Student: The target is a DUF1433 domain-containing protein from Bacillales: MLRRILLLVLAALILQGCNDMSKEEKEEIVEKSTESAVQYFKEQKGWNVVINEHEFTDRTDGTEIFLFGYEKGNKDNKVHAMVNFAEGKYEVSLIGFDEDK

The starting nanobody, numbered sequentially along its chain, is: QLQLVESGGGLVQPGGSLRLSCEASGSISGINIMAWYRQAPGKQRELVAWILRNGDTGYADSVKGRFTISRDNAKNTVYLQMNSLRPEDTAIYYCAAYIIRNSRVKAHWGKGTPVTVSS

This is the structural model for those sequences.
């Protein structure tokens, strides 16, 4: 609701880059992407993971975020996931993990 | 400095095949993921296939069963074998390498190789 009102007010503020995301948008992407990644690791590996860091990819290259963490109860098993958040979808594209566990 | 050079693109008829190559040179020891992306006019760049350091592979649903990613470690080269090509596979195909270090990712991209599937 507030965001829609803000968009109307900011229509004249097209001075900002069209590809910049608000803090609220980034927080939502991180939250939803984390949910998708945690579920994916559970389904694909049977692991409960903790996601504790993220990094958005280069903004010119698409709508992807990397998530980082570890297997709960096995912190030496570091994990990562790449999630595509385009079009309001949060699809895990790939995962990776350490092999020395 | 890491460089990626793609080759093997071209014009092919529907039902045909192409094999793309991506040769990596320079600082290659840190690469965790090699991937093929594609971008058609007016569409977002999409991930097509990937191969992890441990050899595990994955594919987008749209290409499963038709495309195969593979790696030749002696040549530092990743391949994308594309079979049963369709007009909707028309795109510029990009090789990407991801170096993941200390919860940071650095992406490197090739220049792309165009693939056109048309009668």
């Amino acid at each position: 609701m507030l965001r829609r009102i803000l968009l109307l007010v900011l229509a004249a503020l097209i001075l900002q880059g069209c590809n910049d995301m608000s803090k609220e948008e980034k927080e939502e992407i991180v939250e939803k992407s984390t949910e998708s990644a945690v579920q994916y690791f559970k389904e694909q590996k049977g692991w409960n993971v903790v996601i504790n860091e993220h990094e958005f990819t280069d903004r010119t290259d698409g709508t992807e975020i990397f998530l980082f963490g570890y297997e709960k109860g096995n912190k030496d098993n570091k994990v990562h996931a790449m999630v595509n958040f385009a079009e309001g979808k949060y699809e895990v594209s790939l995962i990776g993990f350490d092999e020395d566990k | 400095q890491l460089q990626l050079v793609e080759s093997g693109g071209g014009l092919v008829q529907p039902g045909g095949s192409l094999r793309l190559s991506c040769e990596a040179s320079g600082s290659i020891s840190g690469i965790n993921i090699m991937a093929w992306y594609r971008q058609a006019p007016g569409k977002q760049r999409e991930l097509v296939a990937w191969i992890l350091r441990n050899g595990d592979t994955g594919y987008a649903d749209s290409v499963k069963g038709r495309f195969t990613i593979s790696r030749d470690n002696a040549k530092n080269t990743v391949y994308l074998q594309m079979n049963s090509l369709r007009p909707e596979d028309t795109a510029i195909y990009y090789c990407a390498a991801y170096i993941i270090r200390n919860s940071r990712v650095k992406a490197h991209w090739g220049k792309g190789t165009p693939v056109t599937v048309s009668s």

Tutor: All structures and binding effects here are predictions, not measurements, and may be mistaken.

Student: What happens when the nanobody's CDR3 takes the mutation Arg104 to Ile?

Tutor: The design ranks far worse. Arg104 only grazes the target's Glu55 and Phe68, yet with Ile the complex cannot be modelled reliably. A positive charge near that acidic residue may matter more than the light contact suggests.

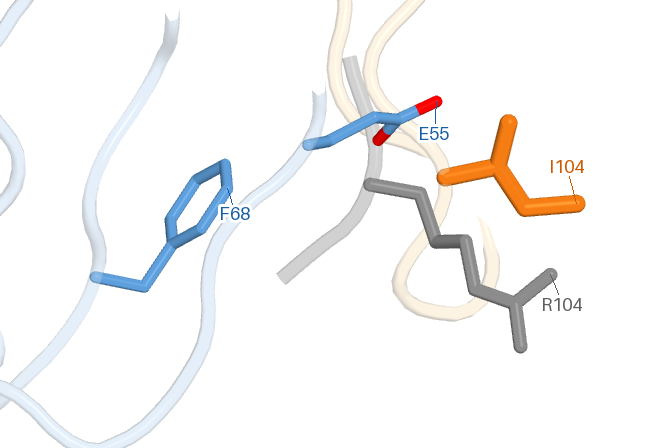
Arg104 to Ile overlaid on the parent pose, with the old side chain gray, the new one orange and target Glu55 and Phe68 blue. The close-ups each come from a single predicted structure, whose polar contacts are dashed; the text goes by what most predictions agree on, which may be fewer bonds.

Student: What about Leu52 to Ile in CDR2, together with Tyr98 to Arg in CDR3?

Tutor: That is a large predicted loss. In the parent sequence, Leu52 brushes the target's Ile95 and Gly96, and Tyr98 rests against its Phe66. The mutant has no dependable pose. Losing the aromatic contact is a plausible cause, but the two mutations cannot be separated.

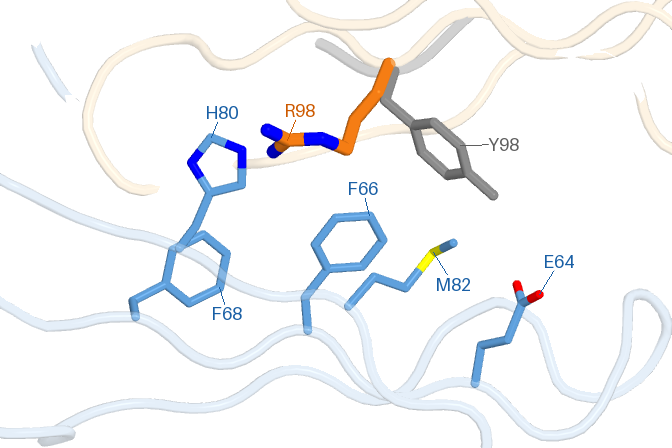
Tyr98 to Arg on the parent pose, with target Glu64, Phe66, Phe68, His80 and Met82.

Student: And Tyr98 to Ala alone?

Tutor: It is predicted to bind far worse, and its placement is uncertain. Alanine's methyl group probably cannot fill the space the ring occupies against the target's Phe66.

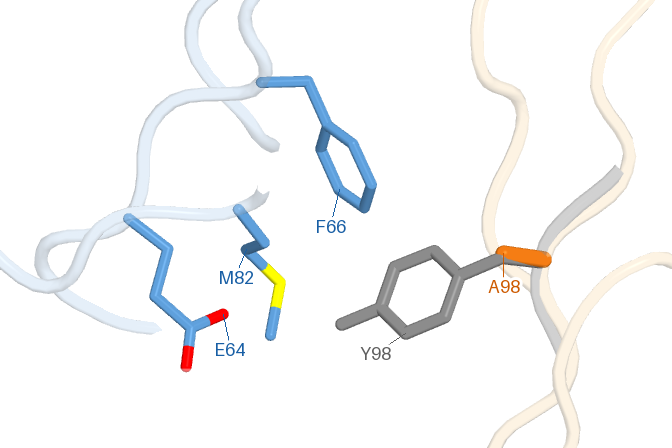
Tyr98 to Ala on the parent pose, with target Glu64, Phe66 and Met82.

Student: How does Asn54 to Arg in CDR2 fare with Ile100 to Val in CDR3?

Tutor: The pair ranks worse, with no clear binding arrangement. Asn54 originally just reaches the target's Phe97, while Ile100 lies against its Phe68 and His80. Valine may cover those rings less well, or the bulky arginine may fit poorly.

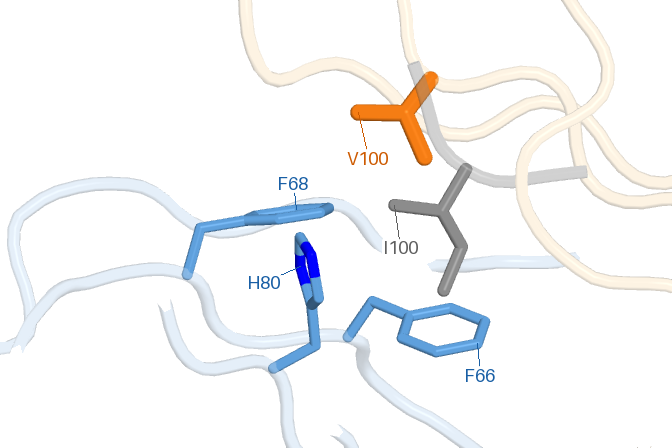
Ile100 to Val, with target Phe66, Phe68 and His80.

Student: What about Tyr98 to Trp with Val105 to Ala, both in CDR3?

Tutor: This is expected to be a weaker binder. Both original residues touch the target's Phe66, and Val105 also meets its Glu55 through packing and a backbone hydrogen bond. Enlarging one side chain and shrinking the other could spoil that fit, though the new contacts are too uncertain to read.

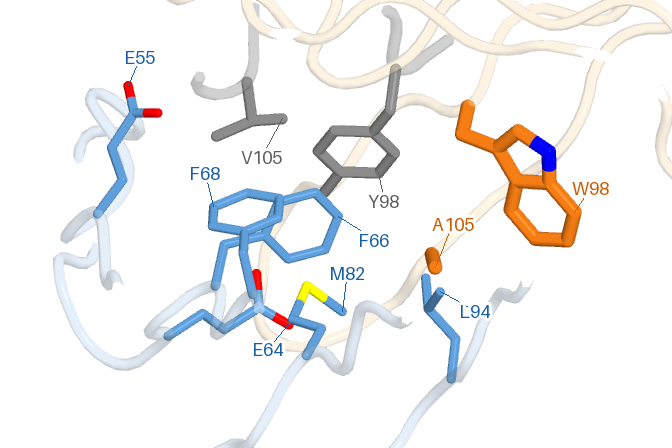
Tyr98 to Trp and Val105 to Ala, with target Glu55, Glu64, Phe66, Phe68, Met82 and Leu94.

Student: And Tyr98 to Trp by itself?

Tutor: It ranks far worse than the parent sequence and finds no convincing pose. Being aromatic is apparently not enough, and the larger indole may not fit where tyrosine meets the target's Phe66.

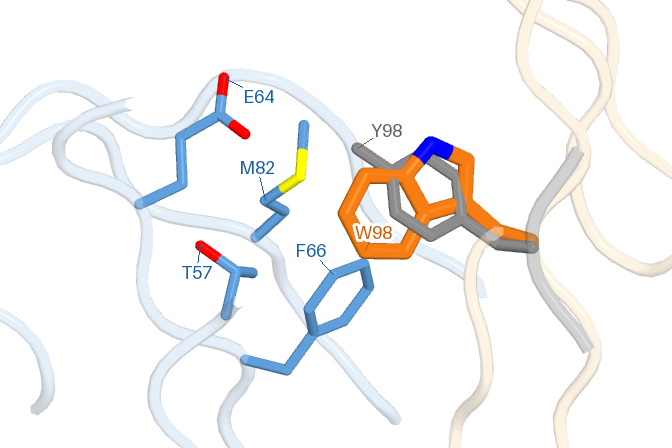
Tyr98 to Trp on the parent pose, with target Thr57, Glu64, Phe66 and Met82.

Student: What does Ala107 to Glu do in CDR3?

Tutor: The modelled interaction gets stronger. Alanine makes no lasting contact, whereas glutamate reaches a target loop, lying against Thr57 and hydrogen bonding to the backbone of Asp58. Those contacts seem to outweigh sitting near Asp58's negative charge. Glu107 joins the parent sequence.

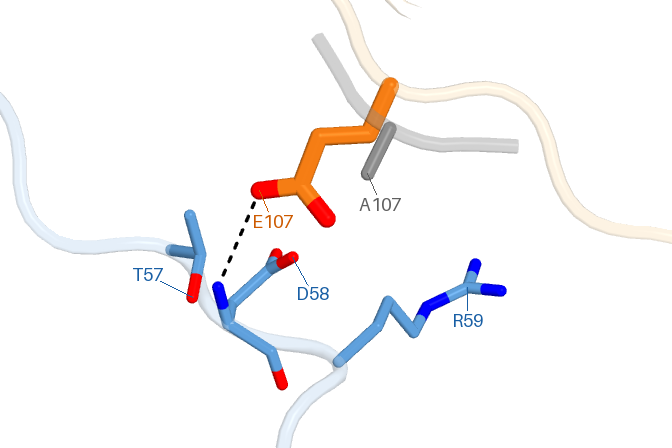
Ala107 to Glu, with target Thr57, Asp58 and Arg59.

Student: From there, what about Arg104 to Tyr?

Tutor: It brings a large predicted loss. In this parent sequence, Arg104 forms a salt bridge with the target's Glu55, and the mutant cannot be placed with confidence. Both Tyr and Ile remove the positive charge, which suggests that the charge matters here.

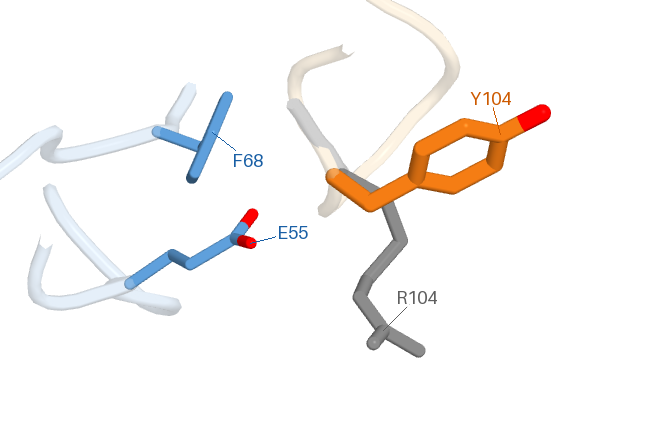
Arg104 to Tyr, with target Glu55 and Phe68.

Student: And Val105 to Asn, next door?

Tutor: That design ranks far worse. Besides its backbone hydrogen bond, Val105 nestles against the target's Glu55, Phe66 and Phe68. No reliable pose emerges with asparagine, whose polar amide is probably a poor partner for two phenyl rings.

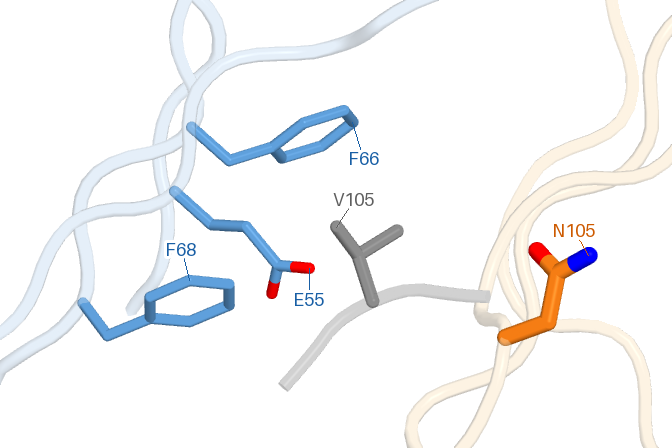
Val105 to Asn on the parent pose, with target Glu55, Phe66 and Phe68.

Student: What comes of Ser103 to Gly with Glu107 to Asp, both in CDR3?

Tutor: A much weaker binder is expected, with an unresolved interface. Ser103 normally sits against the target's Glu53 and Phe68, and Glu107 reaches its Thr57 and Asp58. Glycine could loosen CDR3 and aspartate could fall short, so either may be responsible.

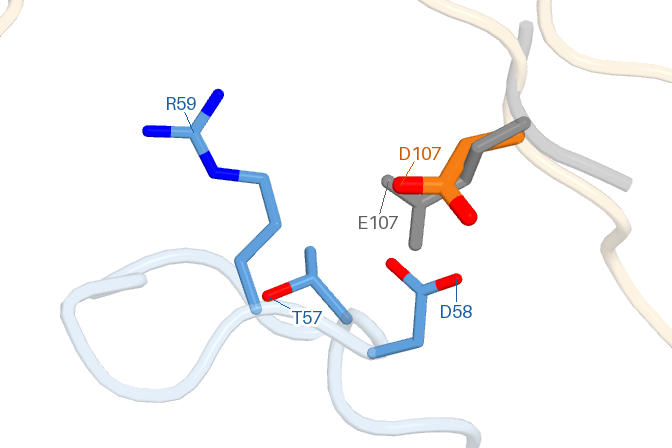
Glu107 to Asp, with target Thr57, Asp58 and Arg59.

Student: How about Ile33 to Val in CDR1?

Tutor: The modelled interaction gets weaker. Ile33 touches both Phe66 and Leu94 on the target, while valine, one carbon smaller, keeps only Leu94. The binder's Arg45 also ends up near the target's similarly charged Arg59. Isoleucine's extra reach seems useful for spanning this hydrophobic patch.

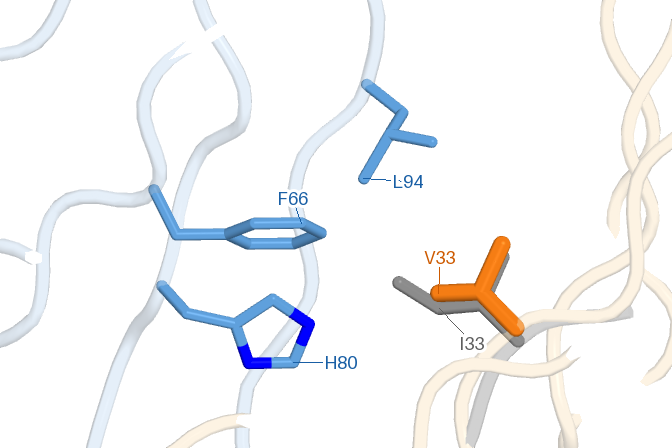
Ile33 to Val, with target Phe66, His80 and Leu94.

Student: And Trp50 to Leu in CDR2?

Tutor: It is predicted to bind far worse. Trp50 covers the target's Ser93 and Leu94, and with leucine the nanobody has no well-defined position. Leucine's shape may be a poor match for that stretch of strand.

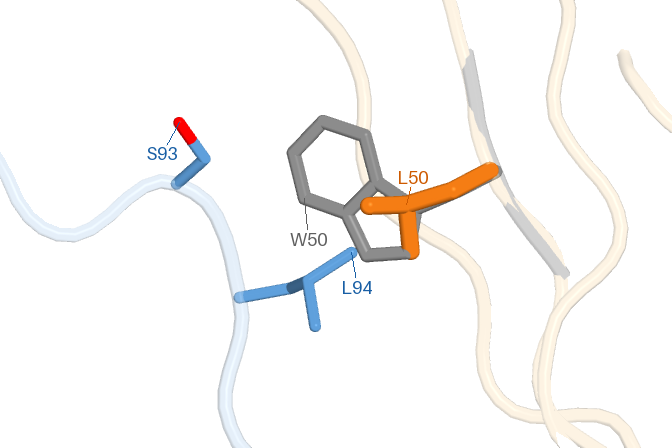
Trp50 to Leu on the parent pose, with target Ser93 and Leu94.

Student: What happens with Tyr98 to Phe?

Tutor: It ranks about the same. Phenylalanine meets the target's Phe66 as tyrosine does, so the hydroxyl appears dispensable. The parent sequence keeps Tyr98.

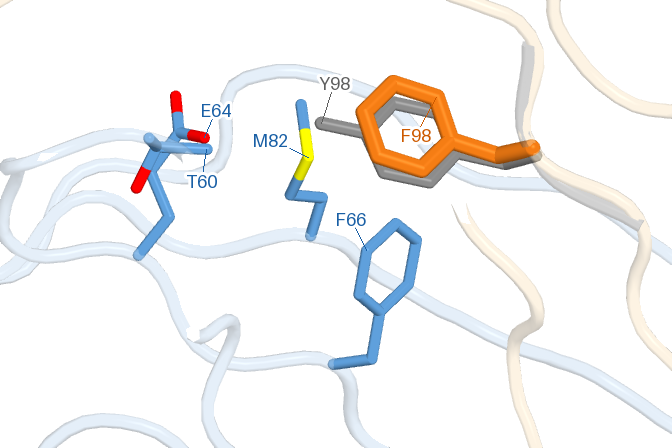
Tyr98 to Phe, with target Thr60, Glu64, Phe66 and Met82.

Student: What about Tyr98 to Lys with Val105 to His?

Tutor: The predicted loss is large. Both mutations replace residues that touch the target's Phe66, and no trustworthy pose remains. Histidine is bulkier and more polar than valine and may fit badly, but this design cannot assign the blame.

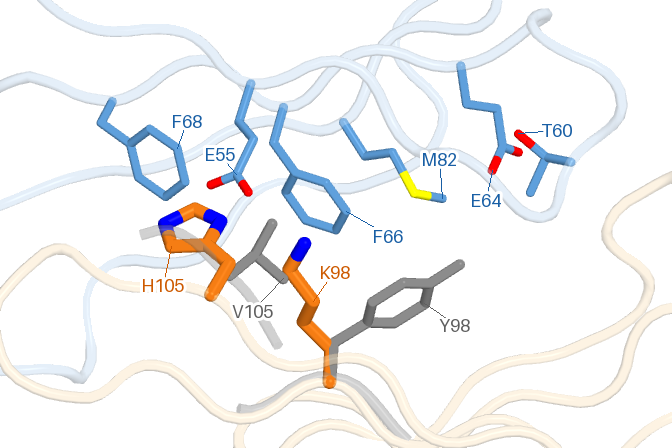
Val105 to His and Tyr98 to Lys on the parent pose, with target Glu55, Thr60, Glu64, Phe66, Phe68 and Met82.

Student: And Tyr98 to Lys with Trp50 to Val?

Tutor: This pair is predicted to bind better, and both mutations enter the parent sequence. Lys98 forms a salt bridge with the target's Glu64 while lying along its Phe66 and Met82, a role suited to a hydrocarbon chain with a charged tip. Val50 only skims the target's Leu94, giving up most of tryptophan's contact. Meanwhile, Glu107 loses both its hydrogen bond and its like-charge contact with the target's Asp58, and now sits near the acidic Glu64.

Student: Does the lysine deserve the credit?

Tutor: The salt bridge is an appealing explanation, but neither mutation appears alone. Lys98 features in both a predicted loss and a predicted gain, so its companions matter. The contacts do not explain why Val50 is tolerated here when Leu50 fares so poorly alongside Tyr98.

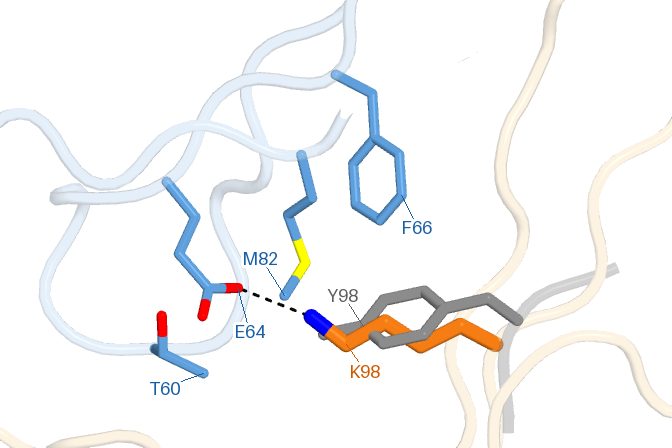
Tyr98 to Lys, with target Thr60, Glu64, Phe66 and Met82.

Student: What does Glu107 to Asp do on its own in this parent sequence?

Tutor: The modelled interaction gets much weaker. Glutamate rests against the target's Thr57, which aspartate hardly reaches, and the binder's Val105 loses its packing against the target's Glu55. Since the charge is unchanged, side-chain length is the likely cause.

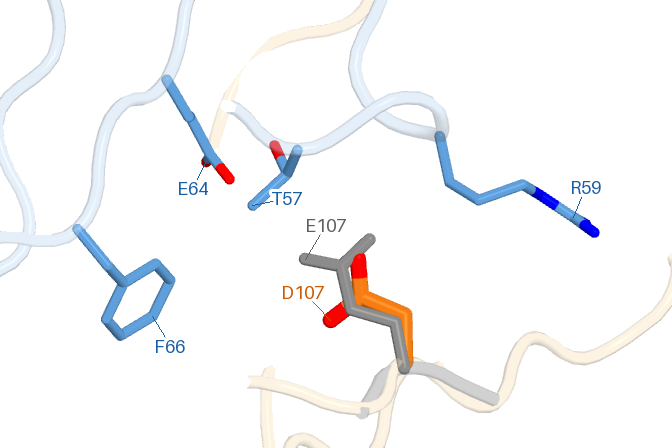
Glu107 to Asp, with target Thr57, Arg59, Glu64 and Phe66.

Student: And Glu107 to Arg?

Tutor: It ranks far worse. Reversing the charge might seem to relieve repulsion from the target's Glu64, but the design has no credible pose. Arginine may be too large for the spot beside the target's Thr57, or be repelled by its Arg59.

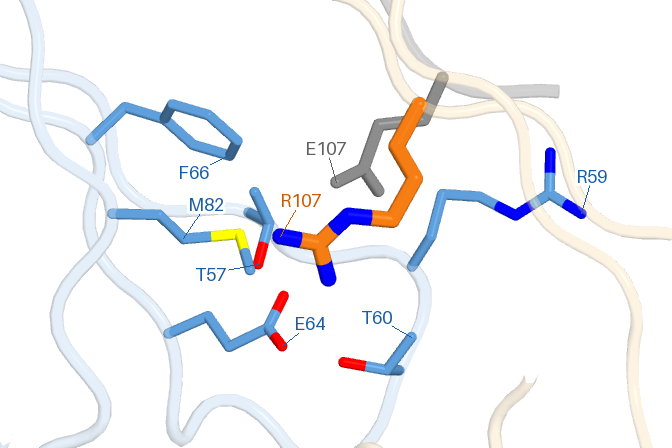
Glu107 to Arg on the parent pose, with target Thr57, Arg59, Thr60, Glu64, Phe66 and Met82.

Student: How does Asn32 to Asp in CDR1 fare?

Tutor: It gives a predicted gain and is carried into the parent sequence. Neither residue holds a steady contact with the target. Elsewhere, the binder's Lys98 and Trp109 lose their packing against the target's Met82 and Thr60, respectively, and its Arg45 approaches the target's Arg59. These changes do not explain the improvement.

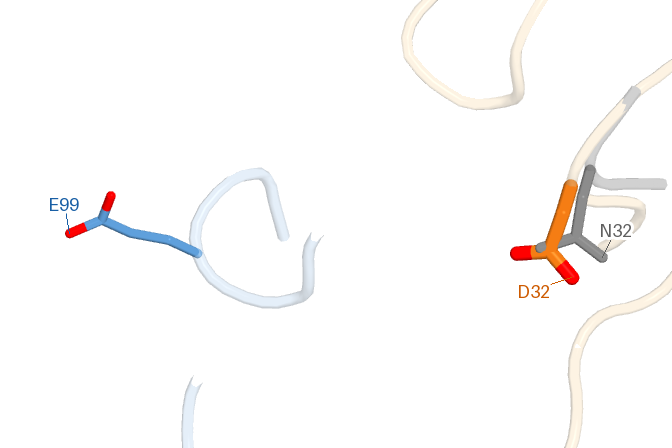
Asn32 to Asp, with target Glu99.

Student: What about Asn54 to Glu?

Tutor: That is expected to be a far weaker binder. Asn54 now lies against the target's Asp100 and hydrogen bonds to it, whereas the mutant cannot be positioned reliably. Glutamate probably replaces a hydrogen bond donor with a repelling charge, and Asn54 stays.

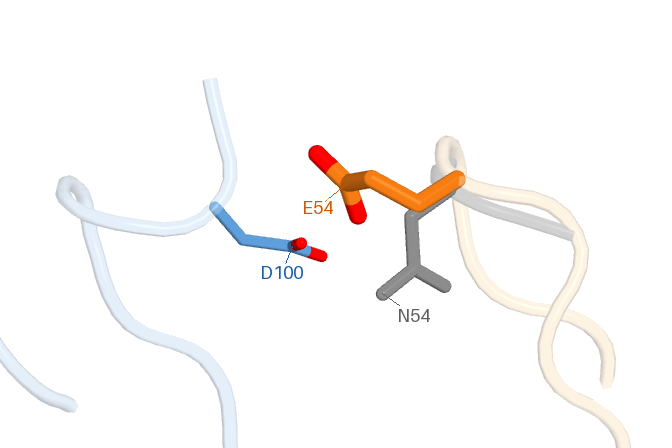
Asn54 to Glu on the parent pose, with target Asp100.

Student: Which design is best overall?

Tutor: The one combining Asn32 to Asp, Trp50 to Val, Tyr98 to Lys and Ala107 to Glu. It ranks far better than the start, and its interface is predicted with confidence. Its sequence is: QLQLVESGGGLVQPGGSLRLSCEASGSISGIDIMAWYRQAPGKQRELVAVILRNGDTGYADSVKGRFTISRDNAKNTVYLQMNSLRPEDTAIYYCAAKIIRNSRVKEHWGKGTPVTVSS

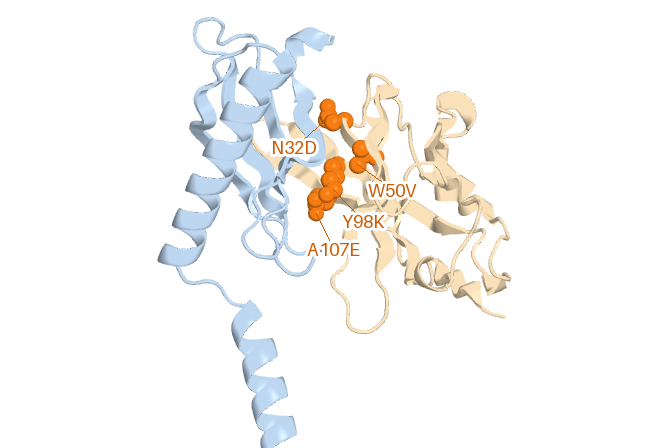
The whole final complex, with the target pale blue, the binder pale orange and side chains that differ from the start as orange spheres.

Student: So what does this target want from a binder?

Tutor: The predictions favor closely fitted nonpolar side chains over the target's strands. The binder's Ile33 spans target Phe66 and Leu94, Ile100 covers target Phe66, Phe68 and His80, and Val105 touches target Phe66 while its backbone bonds to Glu55. At the edges, Val50 meets target Leu94, and Ser103 meets target Glu53 and Phe68.

Around that patch, they favor partners for the target's acidic residues: Lys98 and the framework's Tyr37 for Glu64, Arg104 for Glu55, and Asn54 for Asp100. Lys98 is supported only together with Val50, while Tyr or Phe serves alongside Trp50. Binder position 107 does best with glutamate, long enough to reach target Thr57, and Asp32 is favored for reasons that remain unclear.

The predictions argue against shortening Ile33 or Glu107, putting arginine at 107, replacing Arg104 with a neutral residue, making Val105 polar or placing glutamate at 54. Ala or Trp at 98 and Leu at 50 also rank poorly as single mutations.